# Fitting an antibody to a mixed surface on an ArsR regulator

How does an antibody cover a greasy patch while satisfying the polar groups around it? That was the problem posed by this site on an ArsR family transcriptional regulator from Piscirickettsiaceae. Methionine, leucine and valine lay beside glutamines and charged residues, which are costly to bury without hydrogen-bond partners.

All structures and binding effects here were model predictions, and experiments might disagree.

Target sequence: MSLDALAQTFKALSEPLRLRIVHLLMQRNSLCVCDLMSILDQGQSTISRHLNYLKQAGLVHHWREGTWMHYALVPEALVPLQAGALQQCLQQLPELAADQEALAAYESTPRQCGRTASA

Starting antibody Fv: VH: QVQLVQSGAEVKKPGASVKVSCKAFGYTFTHYNIHWVRQAPGQGLEWVGWIDPSIGETNYAQKFQGRVTMTRDTSISTAYMELSRLRSDDTAVYYCARQSGYFGALDIWGQGTMVTVSS VL: DIQMTQSPSSVSASVGDRVTIACRASESIDDFLNWYQQRPGKAPQLLIYAANNLQSGVPSRFSGSGSGTDFTLTINSLQPEDFATYYCQQGLSRSLTFGGGTKLEIK

Co-folded model of the target and the binder:
Amino acid sequence: MSLDALAQTFKALSEPLRLRIVHLLMQRNSLCVCDLMSILDQGQSTISRHLNYLKQAGLVHHWREGTWMHYALVPEALVPLQAGALQQCLQQLPELAADQEALAAYESTPRQCGRTASA
Amino acid sequence: QVQLVQSGAEVKKPGASVKVSCKAFGYTFTHYNIHWVRQAPGQGLEWVGWIDPSIGETNYAQKFQGRVTMTRDTSISTAYMELSRLRSDDTAVYYCARQSGYFGALDIWGQGTMVTVSS
Amino acid sequence: DIQMTQSPSSVSASVGDRVTIACRASESIDDFLNWYQQRPGKAPQLLIYAANNLQSGVPSRFSGSGSGTDFTLTINSLQPEDFATYYCQQGLSRSLTFGGGTKLEIK
Repeated sequence: MSLDALAQTFKALSEPLRLRIVHLLMQRNSLCVCDLMSILDQGQSTISRHLNYLKQAGLVHHWREGTWMHYALVPEALVPLQAGALQQCLQQLPELAADQEALAAYESTPRQCGRTASA
Repeated sequence: QVQLVQSGAEVKKPGASVKVSCKAFGYTFTHYNIHWVRQAPGQGLEWVGWIDPSIGETNYAQKFQGRVTMTRDTSISTAYMELSRLRSDDTAVYYCARQSGYFGALDIWGQGTMVTVSS
Repeated sequence: DIQMTQSPSSVSASVGDRVTIACRASESIDDFLNWYQQRPGKAPQLLIYAANNLQSGVPSRFSGSGSGTDFTLTINSLQPEDFATYYCQQGLSRSLTFGGGTKLEIK
């Protein structure tokens, strides 16, 4: 990893909303823009802008499925940052604990992202 | 209740194929990879492969390349593992398990499916 | 593939004992190490993820440590329900691998 790439990683993670997005993506294989809008209570343009920032920093990748773009963490992207330590720090913060609860609640109900929840 | 429920026990002859199902309940099926792990009687755990239910991408252990096929049906939240050209040393309990996040941890396991291969 | 070596293969202990189980990776897996408990006749259950994070519902007598290649699972004040087989598993590679297991037996 180059010094420039590492610096870009830190810059990408210096924004609270991007930390919340990364934390949620650490919990699931992938999430779509619609999922993140609902869980984080944020508008599409805001979520998409921050996801693009993370993508340009090499932390996430994406693909289209139906109407929505889907995002996942790039494998090994957080290894230089000690991903386990990062997870521990984030999950202790009240706002991010609330995000995990919102994710679970979101998944237990029907939704409009073009997917039907199991059961 | 979040759970994975597998199809029943199978008895097969050498050279046959077996297809085991794994139905997901209580969560968004496409948000998590599904892994298959087997355990021969009295032995340890052996990873067979995974499937990404959102896009159908798979990755198989080298030992099973060419003999295993993993598929899914997102409309019924079900993953499948098919193992062909069965041998007696394929006798094992086959588990499906859900990957809960970035660290590759398997947080929910099916009850297991006994596959017995005997002449 | 990344090879995972557990030691010891079995251990005998009494209720109340402190037990440690070692897991070694053939190359660095940073903190991508997960621990499972398997009771006889049951599916494995996740105990610890990312080396030292307790899964929800796991008693605090379980702890994990290590990074890189050397990891340890510790059980403080062993209880009757802890007599089981324990597995480590690396989650860094696209291809997961498990350790050979450690059977914890009542003395």

Antibody residues carry the label VH or VL, and unlabelled residues belong to the target. Numbering is sequential along each chain. Each step mutated the working design, the best variant so far, and was compared with it.

## 1. VH p.Ser100Gln + VH p.Phe103Asn

In CDR-H3, VH Ser100 grazed Gln27, while VH Phe103 rested against Met26, Ala83, Gly84 and Gln87. The double mutant scored far below the starting design, and no reliable complex was modelled. Removing an aromatic ring from a largely nonpolar patch may have been costly, although the two mutations were not separated.

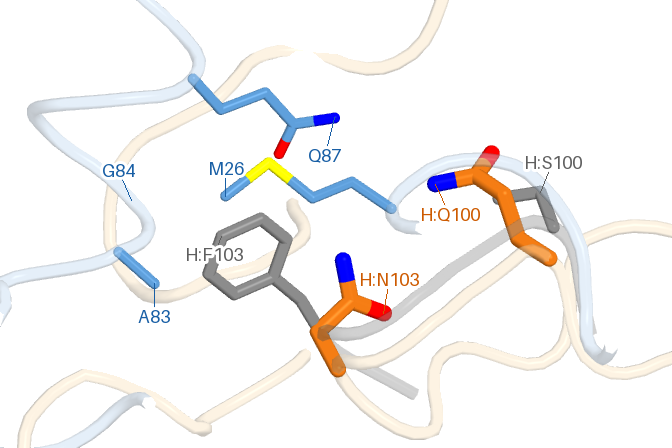
VH p.Ser100Gln + VH p.Phe103Asn, with old side chains in gray, new ones in orange, and target Met26, Ala83, Gly84 and Gln87 in blue. In every panel, a dashed line is a polar contact in that particular model; a bond that most other predictions lack is treated as absent in the text.

## 2. VH p.Ser54Thr + VH p.Phe103Tyr

This pair added a hydroxyl to the same ring and a methyl to VH Ser54, a CDR-H2 residue that brushed Ser30, Trp63 and Glu65. Predicted affinity decreased sharply, leaving the binding geometry uncertain. Both replacements of VH Phe103 added polarity, a possible common cause, but neither was tested alone.

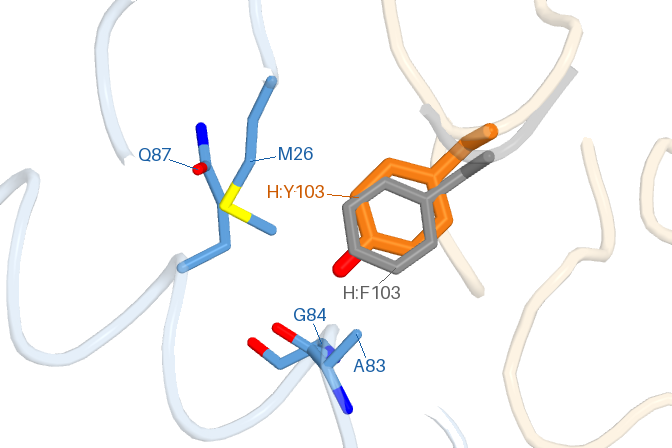
VH p.Phe103Tyr beside Met26, Ala83, Gly84 and Gln87.

## 3. VL p.Asn53Asp

VL Asn53, in CDR-L2, lay against Gln88 and hydrogen-bonded to Gln91. Aspartate was predicted to destabilize the complex severely, and the antibody could not be placed with confidence. Because the two side chains are similar in shape, the likely cause was the new negative charge or the lost hydrogen-bond donor.

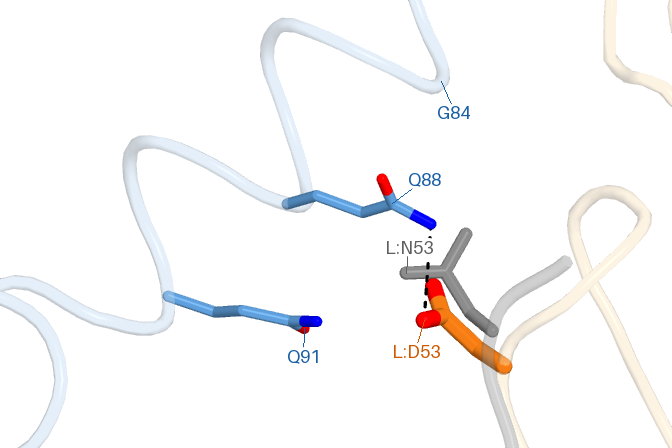
VL p.Asn53Asp with Gly84, Gln88 and Gln91.

## 4. VH p.Tyr27Phe

VH Tyr27 of CDR-H1 made only glancing contact with Ser118. Removing its hydroxyl left predicted affinity about the same, and the mutation was not kept. Phenylalanine skimmed Ser118 too, suggesting that the hydroxyl contributed little.

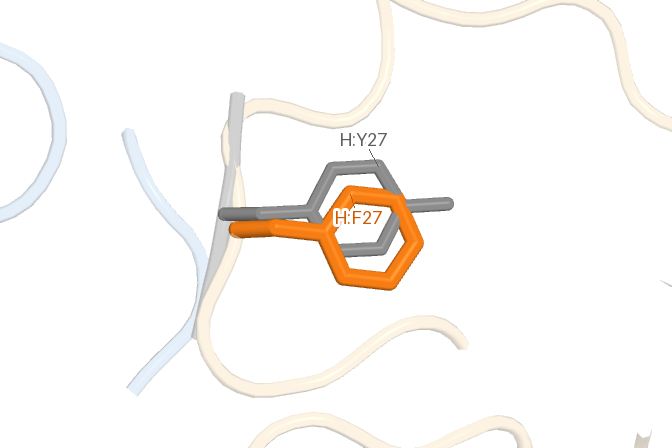
VH p.Tyr27Phe, with no target residue close enough to draw.

## 5. VH p.Thr28His + VL p.Asp31Tyr

VH Thr28 in CDR-H1 leaned on Glu107, and VL Asp31 in CDR-L1 hydrogen-bonded to the Gly84 backbone. The variant scored roughly level with the working design, which stayed in place.

VH His28 packed against and hydrogen-bonded to Gln112, VL Tyr31 rested on Gly84, and VH Gln99 met Asn29. However, VH Thr30 lost its hydrogen bond to Arg115, and VH His31 lost its Leu31 packing and Glu107 hydrogen bond. Gains and losses may have cancelled.

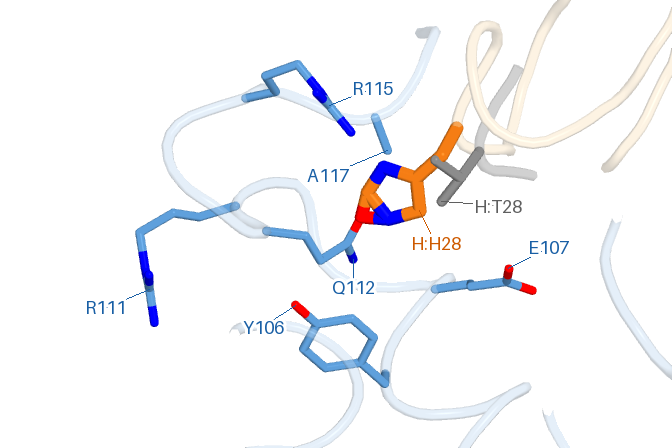
VH p.Thr28His among target residues including Glu107, Gln112 and Arg115.

## 6. VH p.Tyr27Asn + VH p.Thr30Asn

Asparagines replaced VH Tyr27, near Ser118, and VH Thr30, the hydrogen-bond partner of Arg115. Predicted affinity hardly moved, and neither was retained. VH Asn27 had no persistent target contact, and VH Asn30 merely brushed Ser30, so the threonine's hydrogen bond appeared dispensable.

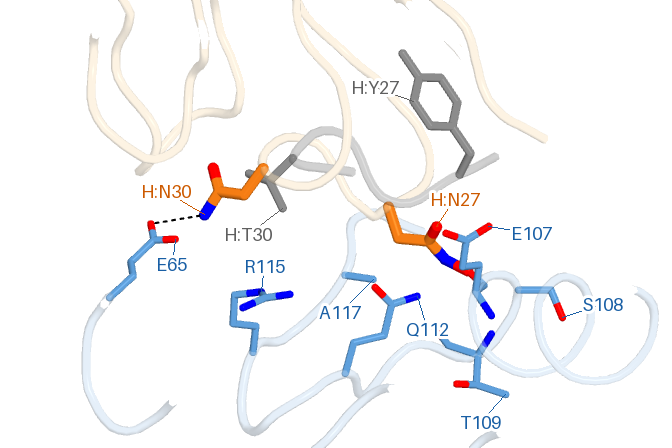
VH p.Tyr27Asn + VH p.Thr30Asn, with surroundings including Glu65, Glu107, Gln112 and Arg115.

## 7. VH p.Gly101Phe + VL p.Tyr49Asn

VH Gly101 in CDR-H3 lightly touched Met26 and Gln27, while the framework residue VL Tyr49 hydrogen-bonded to Gln91. Together, the mutations were expected to reduce affinity greatly. No dependable binding arrangement emerged. Crowding at the glycine, loss of the tyrosine's bond, or both could have been responsible.

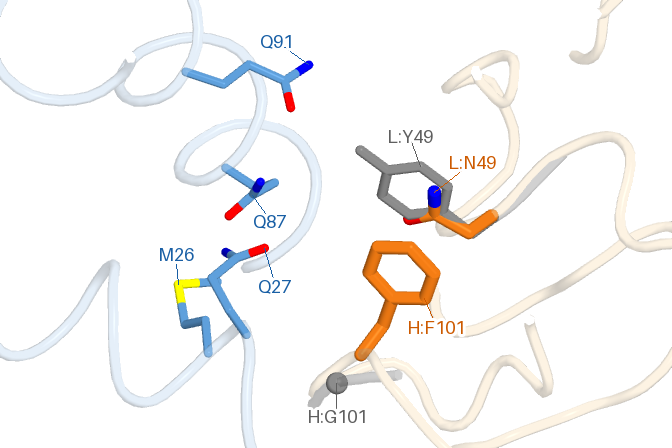
VH p.Gly101Phe + VL p.Tyr49Asn, overlaid on the earlier design's pose, near Met26, Gln27, Gln87 and Gln91.

## 8. VH p.Gly101Leu

Here the glycine beside Met26 and Gln27 was mutated alone. Leucine scored far below the working design and gave no trustworthy model of the complex. Glycine takes little room and allows unusual backbone angles, and the loop probably needed at least one of those properties.

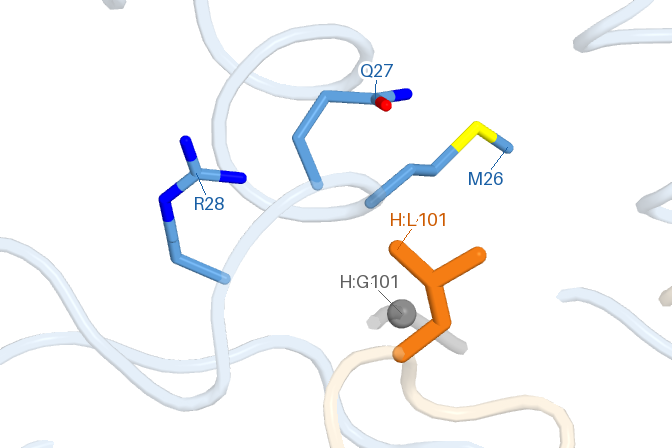
VH p.Gly101Leu next to Met26, Gln27 and Arg28.

## 9. VH p.Tyr27Asn

This step removed the ring of VH Tyr27, at the edge of Ser118, without a second mutation. Modelled affinity was essentially unchanged, and tyrosine stayed. Asparagine made the same faint contact, consistent with a peripheral position whose side chain mattered little.

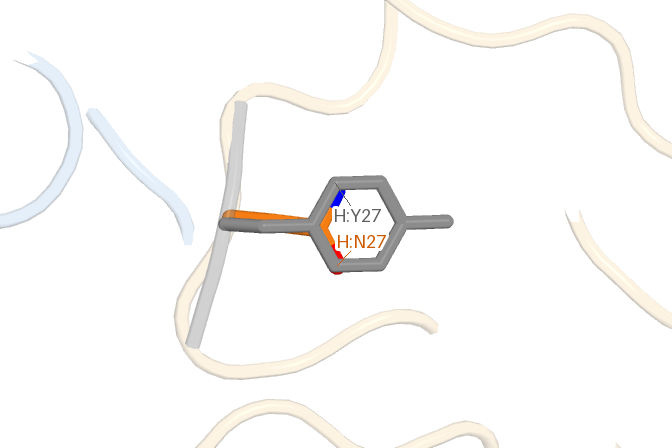
VH p.Tyr27Asn, with the target too distant to be drawn.

## 10. VH p.Ser100Gly + VH p.Tyr102Trp

VH Ser100 scarcely reached Gln27, but VH Tyr102 nestled against Met26, Leu73, Leu78 and Ala83. It also formed a backbone-to-backbone hydrogen bond with Met26 and bonded to the backbones of Glu76, Ala77 and Leu78. A large decrease in predicted affinity followed, with no convincing bound structure. Tryptophan may have been too bulky, though this pair alone could not establish that.

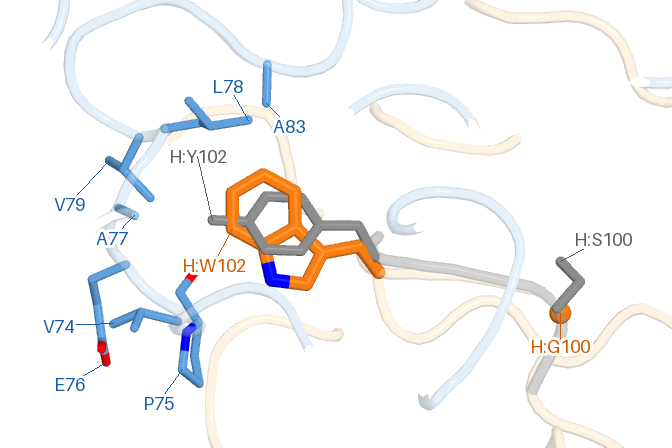
VH p.Ser100Gly + VH p.Tyr102Trp beside the Val74 to Val79 stretch and Ala83.

## 11. VH p.Gly26His + VL p.Asn53Asp

VH Gly26 in CDR-H1 skirted Ser118 and Ala119, and VL Asn53 engaged Gln88 and Gln91. The combination was predicted to destabilize the complex strongly, and its contacts could not be assigned. The aspartate had been enough to do this in step 3, so the histidine's effect remained unknown.

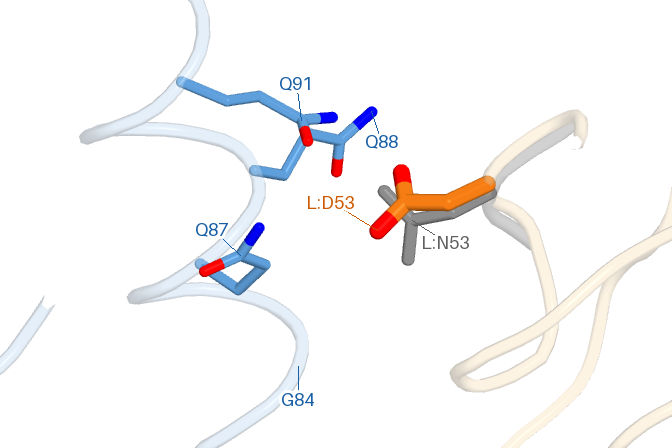
VL p.Asn53Asp facing Gly84, Gln87, Gln88 and Gln91.

## 12. VH p.Asp52Tyr + VH p.Ser100Gly

VH Asp52 in CDR-H2 hydrogen-bonded to Asn29, while VH Ser100 grazed Gln27. Predicted affinity increased, and both mutations entered the working design.

VH Tyr52 packed against Asn29 and Trp63 and hydrogen-bonded to Ser30, and VH Ser54 gained a bond to Glu65. VH Gly100 still only grazed Gln27. Added packing, removal of a charge or a freer loop could each have helped. The glycine's acceptance here also pointed to tryptophan as the problem in step 10.

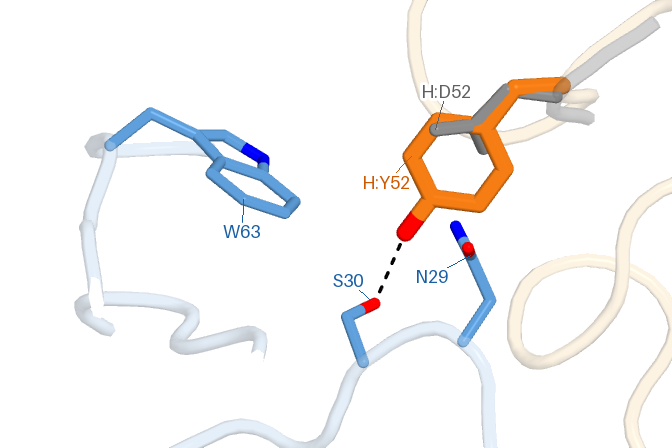
VH p.Asp52Tyr with Asn29, Ser30 and Trp63.

## 13. VH p.Gly101Asp + VL p.Asp31Leu

In the updated working design, VH Gly101 still brushed Met26 and Gln27, and VL Asp31 sat against Gly84. Mutating both gave a variant that scored far below it, with no settled orientation on the target. Suspicion fell on the glycine's loss, since every variant with a side chain there had fared badly, but VL Leu31 could not be cleared.

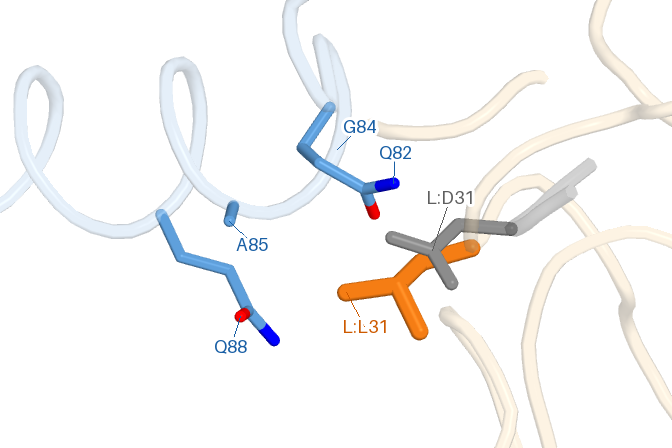
VL p.Asp31Leu near Gln82, Gly84, Ala85 and Gln88.

## 14. VH p.His31Gly + VH p.Asn33Tyr

In CDR-H1, VH His31 lay on Leu31, hydrogen-bonded to Asp35 and Glu107, and paired backbones with Asn29, which VH Asn33 only just reached. The mutations were expected to reduce affinity and were set aside.

VH Gly31 kept only faint contact with Asn29 and Ser30. VH Tyr33 gained packing and a backbone hydrogen bond with Asn29, VH Gly101 also bonded to Asn29, and VH Thr30 bonded to Glu65. These additions apparently could not offset losing the histidine's network, along with the packing of VH Tyr52 on Asn29 and VL Asp30 on Val79.

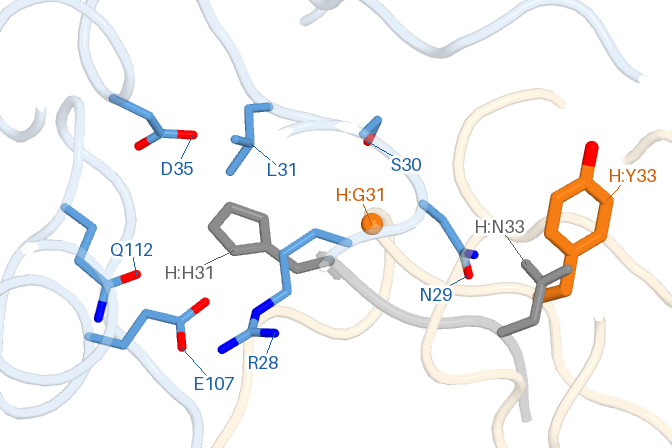
VH p.His31Gly + VH p.Asn33Tyr amid residues including Asn29, Leu31, Asp35 and Glu107.

## 15. VH p.Tyr102Val

VH Tyr102 now contacted Met26, Leu73 and Leu78, with hydrogen bonds to the backbones of Met26, Val74, Glu76, Ala77 and Leu78. Valine scored far above the working design and was carried forward.

It preserved the Met26 backbone bond and the nonpolar contacts, added Pro75, and gave up the other hydrogen bonds. A compact hydrophobic group probably suited this patch better than a large ring, and the target's backbone may have been equally well satisfied by water. Elsewhere, VH Asn33 and VH Gln99 engaged Asn29, while VH Tyr52 lost its Asn29 packing and Ser30 bond, and VH Ser54 its Glu65 bond.

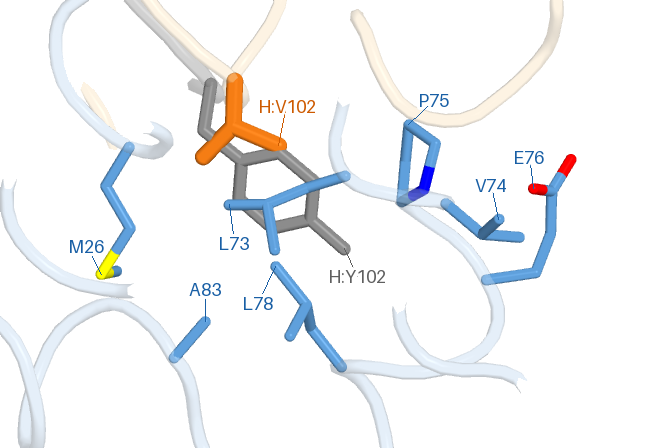
VH p.Tyr102Val in the patch including Met26, Leu73, Pro75 and Leu78.

## 16. VH p.Tyr52Asn + VL p.Asp30Ser

VH Tyr52 rested on Trp63, and VL Asp30 in CDR-L1 lay against Val79 and hydrogen-bonded to Gln82. This pair was predicted to stabilize the complex and joined the working design.

VH Asn52 only skimmed Trp63, VL Ser30 stayed on Val79, and VH Ile55 gained packing against Glu65. The contacts did not readily explain the improvement, and neither mutation could be credited alone.

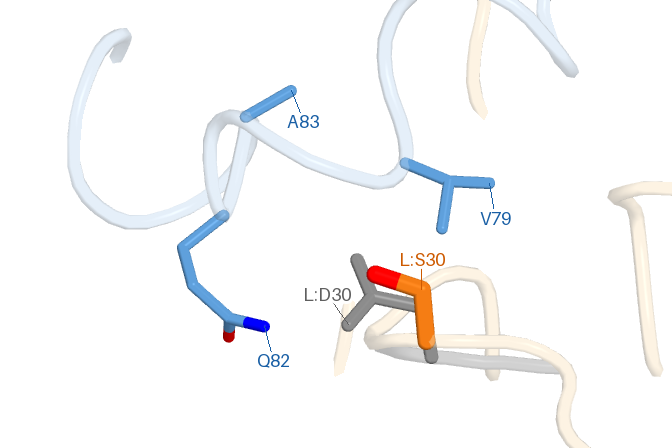
VL p.Asp30Ser beside Val79, Gln82 and Ala83.

## 17. VH p.Ser54Thr + VL p.Asp31His

VH Ser54 packed against and hydrogen-bonded to Trp63, while VL Asp31 bonded to the Gly84 backbone. Predicted affinity held steady, so the pair was not adopted. VH Thr54 kept the Trp63 hydrogen bond, and VL His31 rested on Gly84. This tolerance of threonine suggested that VH p.Phe103Tyr had driven the loss in step 2, although the background differed.

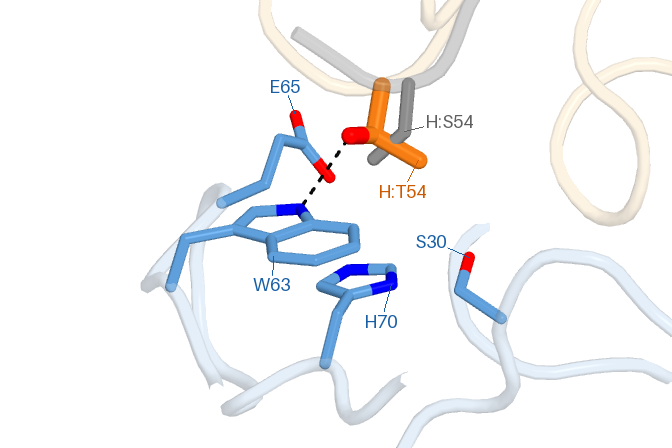
VH p.Ser54Thr with Ser30, Trp63, Glu65 and His70.

## The top-ranked design

The variant from step 16 ranked best and scored far above the start, from which it differed by VH p.Asp52Asn + VH p.Ser100Gly + VH p.Tyr102Val + VL p.Asp30Ser. Its interface was predicted with confidence.

Final sequence: VH: QVQLVQSGAEVKKPGASVKVSCKAFGYTFTHYNIHWVRQAPGQGLEWVGWINPSIGETNYAQKFQGRVTMTRDTSISTAYMELSRLRSDDTAVYYCARQGGVFGALDIWGQGTMVTVSS VL: DIQMTQSPSSVSASVGDRVTIACRASESISDFLNWYQQRPGKAPQLLIYAANNLQSGVPSRFSGSGSGTDFTLTINSLQPEDFATYYCQQGLSRSLTFGGGTKLEIK

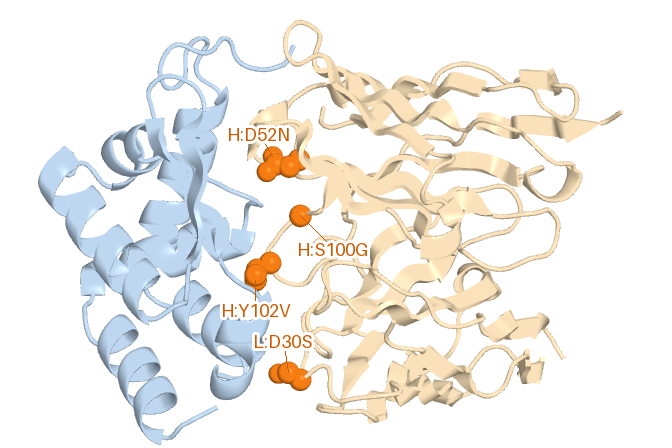
The whole final complex, with the target in pale blue, the antibody in pale orange, and side chains that differ from the start as orange spheres.

## What this target wanted

The predictions favored a compact, nonpolar CDR-H3: VH Gly101, then VH Val102 against Met26, Leu73, Pro75 and Leu78, and VH Phe103 over Ala83 and Gly84. Around it, they favored polar partners, notably VH His31 for Asp35 and Glu107, and neutral VL Asn53 for Gln88. Small uncharged residues at VH 52 and VL 30 were favored as a pair, while VH 27, 28, 30 and 54 and VL 31 tolerated some variation.

The models argued against replacing VH Gly101 or putting aspartate at VL 53. Less directly, they disfavored extra bulk at VH 102, added polarity at VH 103 and removal of VH His31. At the nonpolar center, a good fit appeared to matter more for predicted affinity than extra hydrogen bonds.